Mutating a minibinder against an HPr family phosphocarrier protein

The starting design is a 94-residue minibinder that lies with its second and third helices against an HPr family phosphocarrier protein from an Eubacteriaceae bacterium. All structures and binding effects here are computed rather than measured, and may be mistaken.

Target: MIQQKTRVGVEGGLHGKVASALVELASKCKSEIHIQKEHATINAKSIIGVMILNVKEGDEVLVQIDGIDEAKAMSSILSLLSGEDEVN

Starting design: SEEDRREIEEAKRIIRRIIREVERADEEEAELAEVERMFGGYAEFIERIDRLYRKLLERGELSEDMFELLDVFSVYVKKRNRLLEGAEERARRQ

Predicted structure:
Amino acid sequence: MIQQKTRVGVEGGLHGKVASALVELASKCKSEIHIQKEHATINAKSIIGVMILNVKEGDEVLVQIDGIDEAKAMSSILSLLSGEDEVN
Amino acid sequence: SEEDRREIEEAKRIIRRIIREVERADEEEAELAEVERMFGGYAEFIERIDRLYRKLLERGELSEDMFELLDVFSVYVKKRNRLLEGAEERARRQ
Repeated sequence: MIQQKTRVGVEGGLHGKVASALVELASKCKSEIHIQKEHATINAKSIIGVMILNVKEGDEVLVQIDGIDEAKAMSSILSLLSGEDEVN
Repeated sequence: SEEDRREIEEAKRIIRRIIREVERADEEEAELAEVERMFGGYAEFIERIDRLYRKLLERGELSEDMFELLDVFSVYVKKRNRLLEGAEERARRQ
């Protein structure tokens, strides 16, 4: 299991399409993936959970990943949350 | 498929109606107990959205229509949070 804090750099935060992209990415990973904002933790493979967390640009979140592909999954999740994937 | 598109359109119609209900409750300064009952009443519908999303994701059939539904849902989340915050504050004032 690995954990990392990151600040969300996606303009508009995890709105509908971005939230869907995150869930799709997480769902392709074998690891369990959770995201914590303040006192709420949700399963990143759940679209309702991701949407309800209401993550906005600039929010700090804790990403928690546990599984055989956890290192690769963390790299991919952090890249999406930073906004780097959409820039190129 | 046409059936999936119809399900998405129906869900958008329902969530827009729910948004109006939440907005009305906010304007009327609904008490916390009523707000909690309202949110409990929406739970099954929210689970339907979750199941619809997962079905389409597993089939590789996520579409612009589905993303539009998620955008409407985020409006609901914002209104829901505002209503709940207001009701909690009013309860503390009592």

From binder helix 2, Ile46, Ile49 and Asp50 gather around the target's Ile48, Tyr53 meets Ser20, Val23 and Ile47, and Leu57 rests on Glu24. From helix 3, Phe67, Leu70 and Asp71 cover the target around Gly16, Phe73 lies against Ile48 and Met51, and Val77 reaches Ile52 and Asn54. This design is the first running best, and each mutant is made from, and compared with, the running best at that point.

1. D71N ranks lower. Asp71 in helix 3 hydrogen-bonds to the backbone of the target's Gly16, whereas Asn71 only grazes that residue. The side chains are almost the same shape, so the charged carboxylate is probably the better partner for a backbone NH.

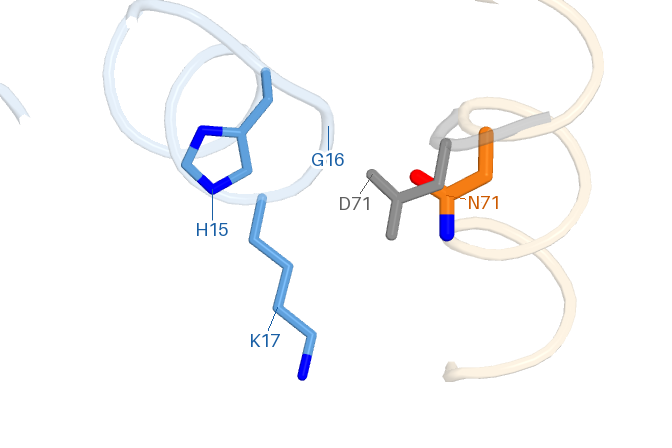
D71N beside target His15, Gly16 and Lys17, with the old side chain gray, the new one orange and target residues blue. Only one of the repeated predictions is pictured each time, with dashes for its possible hydrogen bonds; the text goes by what most predictions agree on, which may be fewer bonds.

2. I46G/Y53F is predicted to bind far more weakly. Phe53 keeps the ring's contacts with the target's Ser20, Val23 and Ile47 but lacks the hydroxyl that bonded to Ser20's side chain and backbone. Gly46 all but loses the target's Ile48, and glycine tends to loosen helices. Either mutation could be responsible.

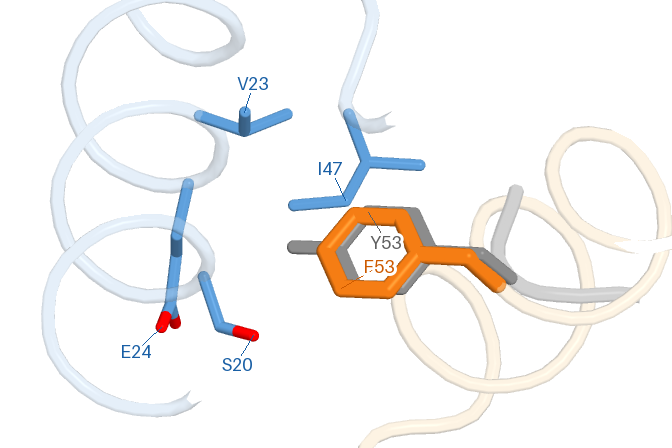
Y53F with target Ser20, Val23, Glu24 and Ile47.

3. Y53G/L62I ranks far lower, and the binder cannot be placed on the target with confidence. Gly53 gives up both ring and hydroxyl. That seems a likelier cause than the conservative change at loop residue Leu62, which only brushed the target's Ser20 and Glu24, but the two are not separated.

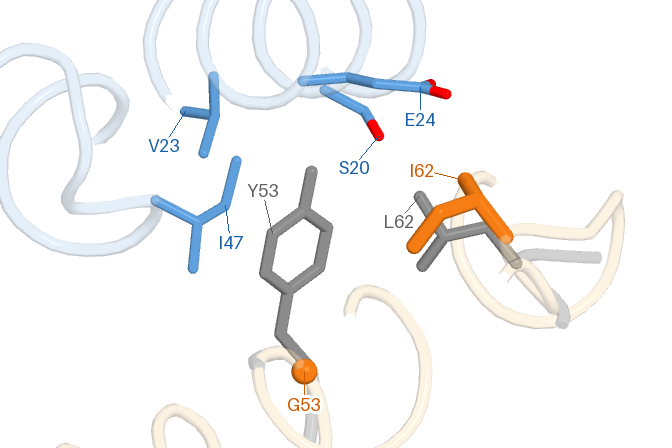
Y53G/L62I laid onto the earlier design's pose, near target Ser20, Val23, Glu24 and Ile47.

4. F73V is predicted to destabilize the complex greatly. Phe73 in helix 3 spans the target's Ile48 and Met51, while Val73 reaches only Ile48, and the binder's Leu70 also loses the target's Gly16. Valine is hydrophobic but apparently too small to cover this patch.

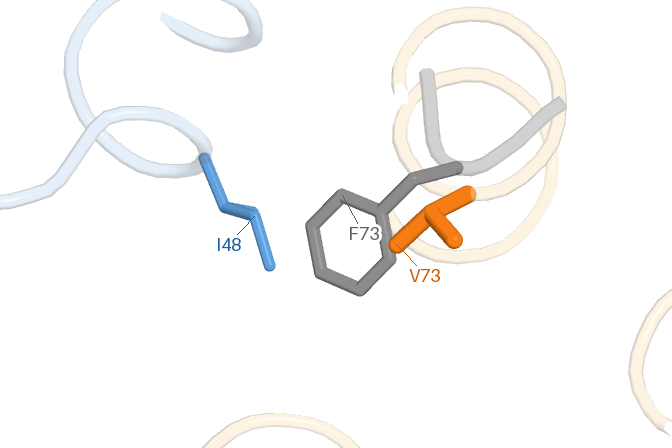
F73V beside target Ile48, with the old binder laid onto the new pose.

5. For Y53K the predicted effect is strongly negative, and no reliable binding arrangement emerges. This single mutation shows how much depends on Tyr53. A flexible, charged lysine is presumably a poor substitute for a flat ring against the target's nonpolar Val23 and Ile47.

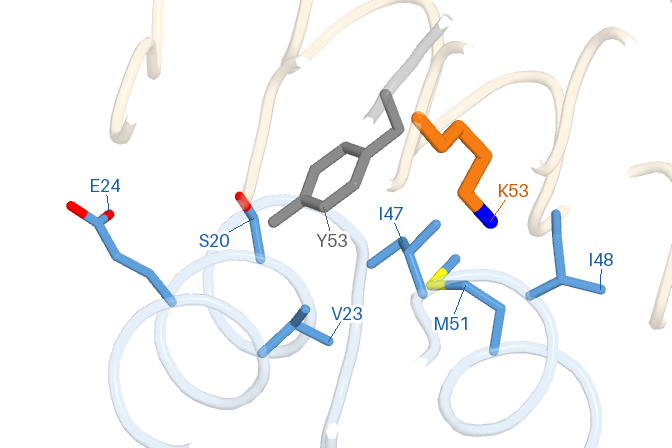
Y53K laid onto the earlier design's pose, among target Ser20, Val23, Ile47 and Ile48.

6. I46L/Y53R also ranks far lower, with the binder's position again uncertain. Arginine can donate hydrogen bonds, but it would bring a charge to Tyr53's partly nonpolar site. The lysine result points to position 53, although a cost from leucine beside the target's Ile48 cannot be excluded.

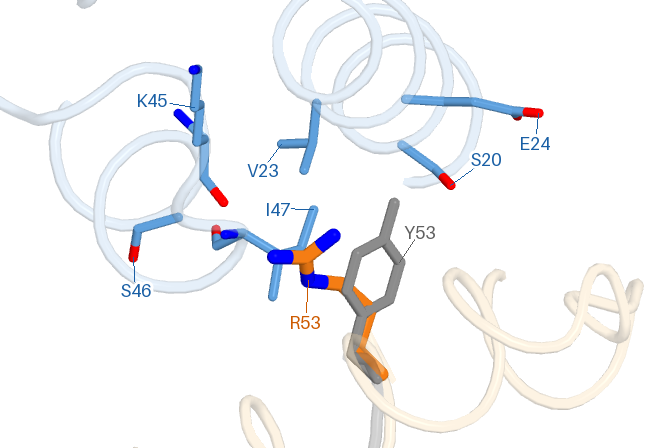
Y53R laid onto the earlier design's pose, near target Ser20, Val23, Glu24 and Ile47.

7. L57W/N81Y is predicted to bind much more weakly. Trp57 in helix 2 trades the target's Glu24 for Ser27. In helix 3, Asn81 hardly met the target's Asn54, whereas Tyr81 lies against it and hydrogen-bonds to the backbone of Ile52. The binder's Asp50, Arg54 and Leu70 gain contacts too, so the contacts do not explain the decline.

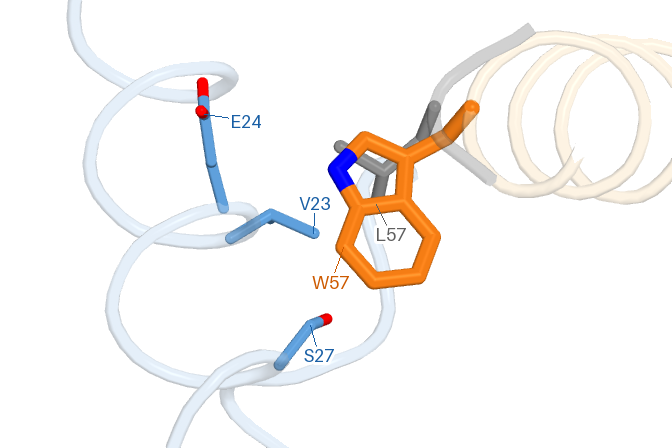
L57W with target Val23, Glu24 and Ser27.

8. L62R ranks far lower. Arg62 reaches from its loop to form a salt bridge with the target's Glu24, and the binder's Asp50 gains bonds to Ser46 and the Ile47 backbone. However, Tyr53 loses the target's Val23 and its bond to the Ser20 backbone, and Ile49 leaves Ile48. Disturbing this packing seems to cost more than the polar contacts return.

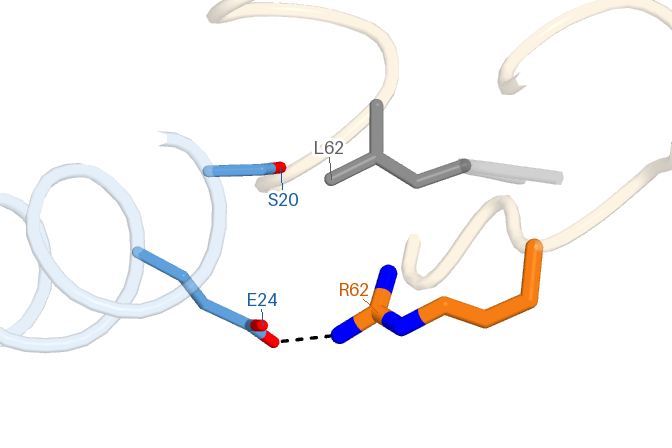
L62R with target Ser20 and Glu24.

9. The predicted effect of D71W is negative. Trp71 forfeits the hydrogen bond to the target's Gly16 backbone and finds no lasting partner, while the binder's Leu70 exchanges Gly16 for Met51. As with asparagine, the missing bond is a plausible cause.

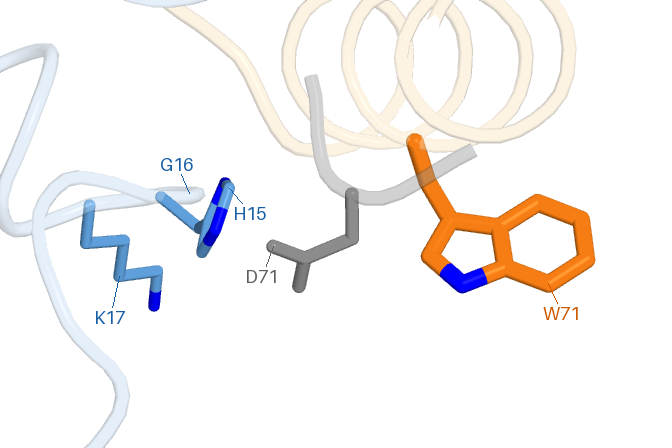
D71W beside target His15, Gly16 and Lys17.

10. L57V/D71E is predicted to destabilize the complex severely. The shorter Val57 scarcely reaches the target's Glu24. Glu71 keeps the charge but only skims His15, Gly16 and Met51 without the backbone bond, suggesting that length matters too. The binder's Tyr53 also loses its bond to the Ser20 backbone, and Leu70 moves from Gly16 to Met51. Neither mutation can be singled out.

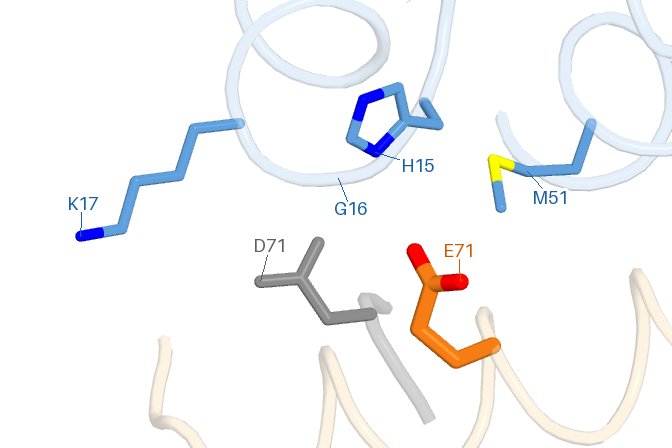
D71E with target His15, Gly16, Lys17 and Met51.

11. I46V ranks about the same and is not kept. Valine, one methyl group smaller, still rests against the target's Ile48. Small rearrangements may cancel out: the binder's Phe67 gains Gly16 and Leu70 gains Met51, while Phe73 loses Met51.

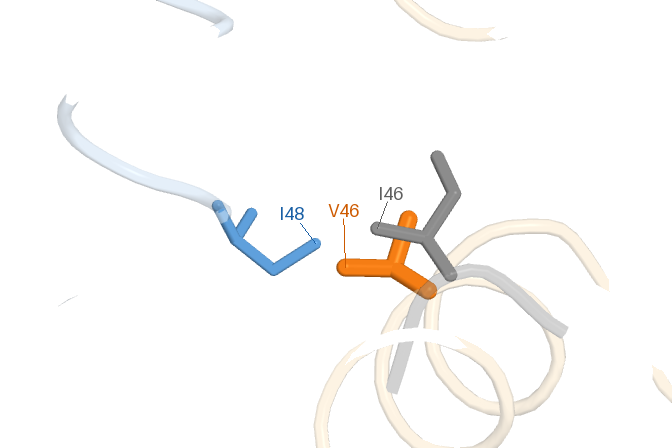
I46V beside target Ile48.

12. I46M is predicted to bind more tightly and becomes the running best. Met46 actually touches the target's Ile48 less than isoleucine did. One helical turn away, however, the binder's Asp50 now sits against the target's Ser46 and hydrogen-bonds to it and to the Ile47 backbone. The benefit may be indirect, with a flexible side chain letting helix 2 settle differently.

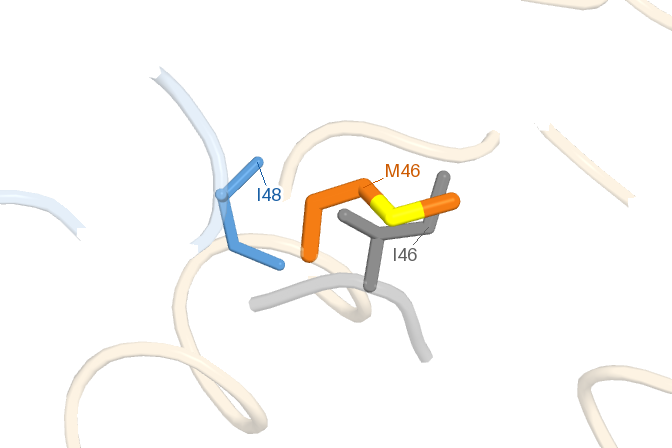
I46M beside target Ile48.

13. D71T/F73L ranks far below the Met46 design. In that design Asp71 is only in slight contact with the target's Gly16, as is Thr71. Phe73, though, covers Ile48, Met51 and Ile52, and Leu73 retains just Met51. The binder's Met46 closes on Ile48, but Asp50 loses Ser46 and Ile47. The smaller residue at 73 is the likelier cause, echoing F73V, though it is not isolated here.

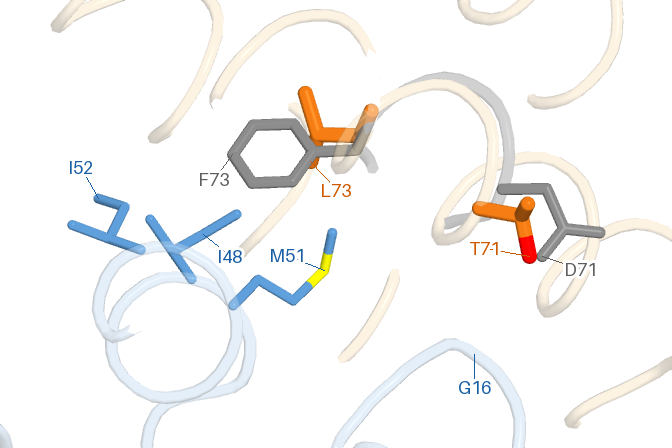
D71T/F73L with target Gly16, Ile48, Met51 and Ile52.

14. K78E leaves predicted binding essentially unchanged and is set aside. Lys78 in helix 3 has no consistent partner on the target, whereas Glu78 forms a salt bridge with Lys56 in a target loop. Such pairs often yield little when exposed, because water already solvates both charges well.

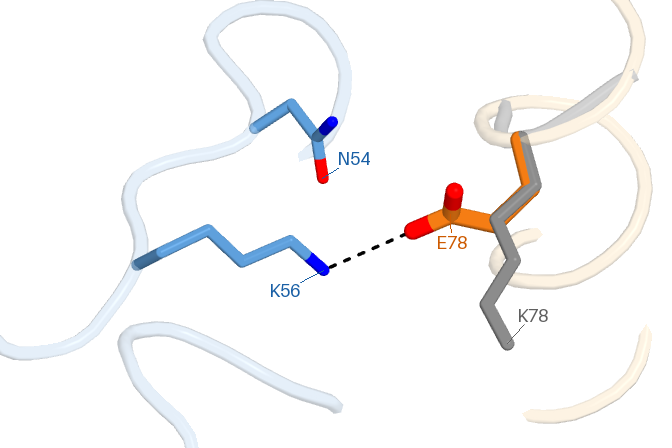
K78E with target Asn54 and Lys56.

15. R54L/F73A has a strongly negative predicted effect, leaving no trustworthy model of the complex. Leucine cannot make the hydrogen bond that the binder's Arg54 gives to the target's Lys45 backbone, and alanine removes the ring covering Ile48, Met51 and Ile52. Both losses may contribute.

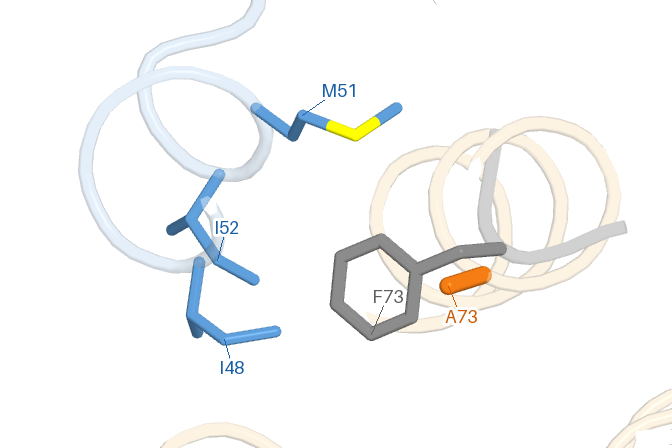
F73A laid onto the earlier design's pose, near target Ile48, Met51 and Ile52.

16. M46F ranks level with the running best, so methionine stays. Phe46 likewise makes only glancing contact with the target's Ile48, and the binder's Asp50 adds a bond to the Ile48 backbone without evident benefit. Position 46 appears to accept quite different hydrophobic shapes.

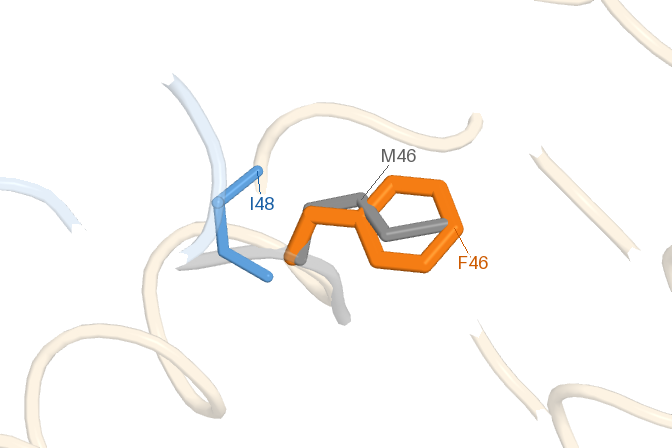
M46F beside target Ile48.

17. N81S is predicted to bind more weakly. The binder's Asn81 only brushed the target's Asn54, and Ser81 makes no persistent contact. Larger changes occur elsewhere: Asp50 loses the target's Ser46 and Ile47, while Phe67 and Asp71 engage Gly16 and Lys78 meets Asn54. A shift in how the binder sits may explain the result.

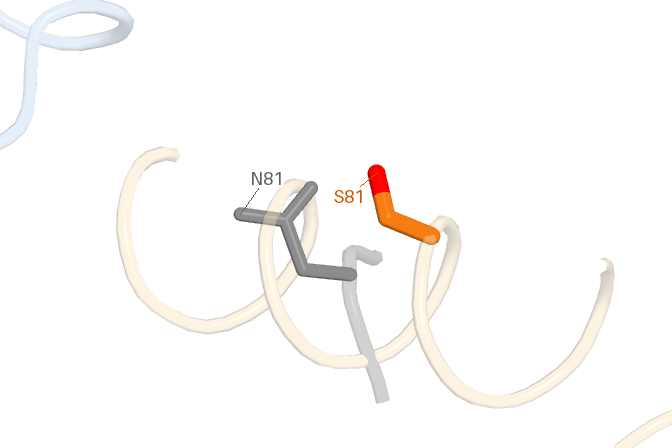
N81S with the old binder laid onto the new pose and no target residue close enough to be drawn.

18. D50E/K78E is predicted to stabilize the complex and becomes the running best. The longer Glu50 keeps aspartate's contacts, including bonds to the target's Ser46 and the Ile47 backbone, and adds a bond to the Ile48 backbone. Glu78 again pairs with the target's Lys56, while the binder's Leu70 loses Met51. Since K78E alone was neutral, the gain probably comes from D50E or from the combination. Glutamate may fit better against the backbone NH groups at the start of this target helix.

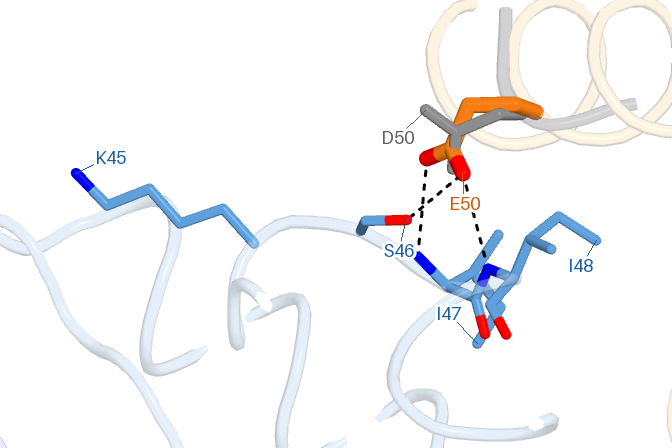
D50E with target Lys45, Ser46, Ile47 and Ile48.

The best design overall carries I46M/D50E/K78E. It ranks far higher than the starting design, and its interface is predicted with confidence.

Final design: SEEDRREIEEAKRIIRRIIREVERADEEEAELAEVERMFGGYAEFMERIERLYRKLLERGELSEDMFELLDVFSVYVEKRNRLLEGAEERARRQ

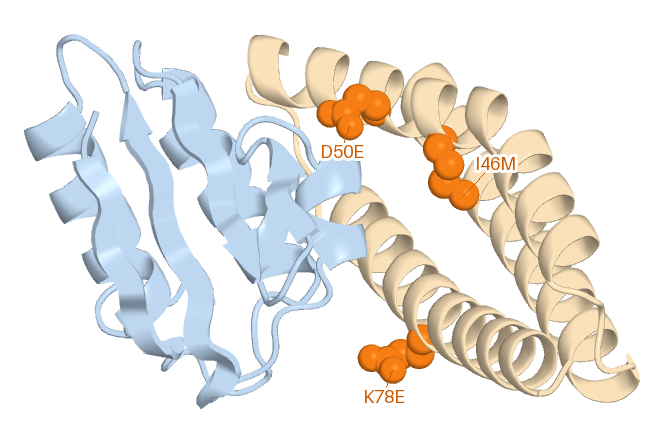
The final complex, with the target pale blue, the binder pale orange and the side chains that differ from the start as orange spheres.

The predictions favor a binder built around two aromatic residues. Position 53 calls for tyrosine, with its ring against the target's Val23 and Ile47 and its hydroxyl bonded to Ser20. Position 73 calls for a large hydrophobic ring spanning Ile48, Met51 and Ile52. The binder's Ile49, Leu57, Phe67, Leu70 and Val77 supply the surrounding packing, and methionine or phenylalanine suits position 46.

Among polar residues, the predictions favor glutamate at 50, facing the target's Ser46 and the backbone of Ile47 and Ile48, tested here together with a glutamate at 78 that pairs with Lys56. They also support keeping aspartate at 71, asparagine at 81 and leucine at 62. Avoid shrinking either aromatic residue, putting a positive charge at 53, or adding a salt bridge that disturbs the packing around Tyr53.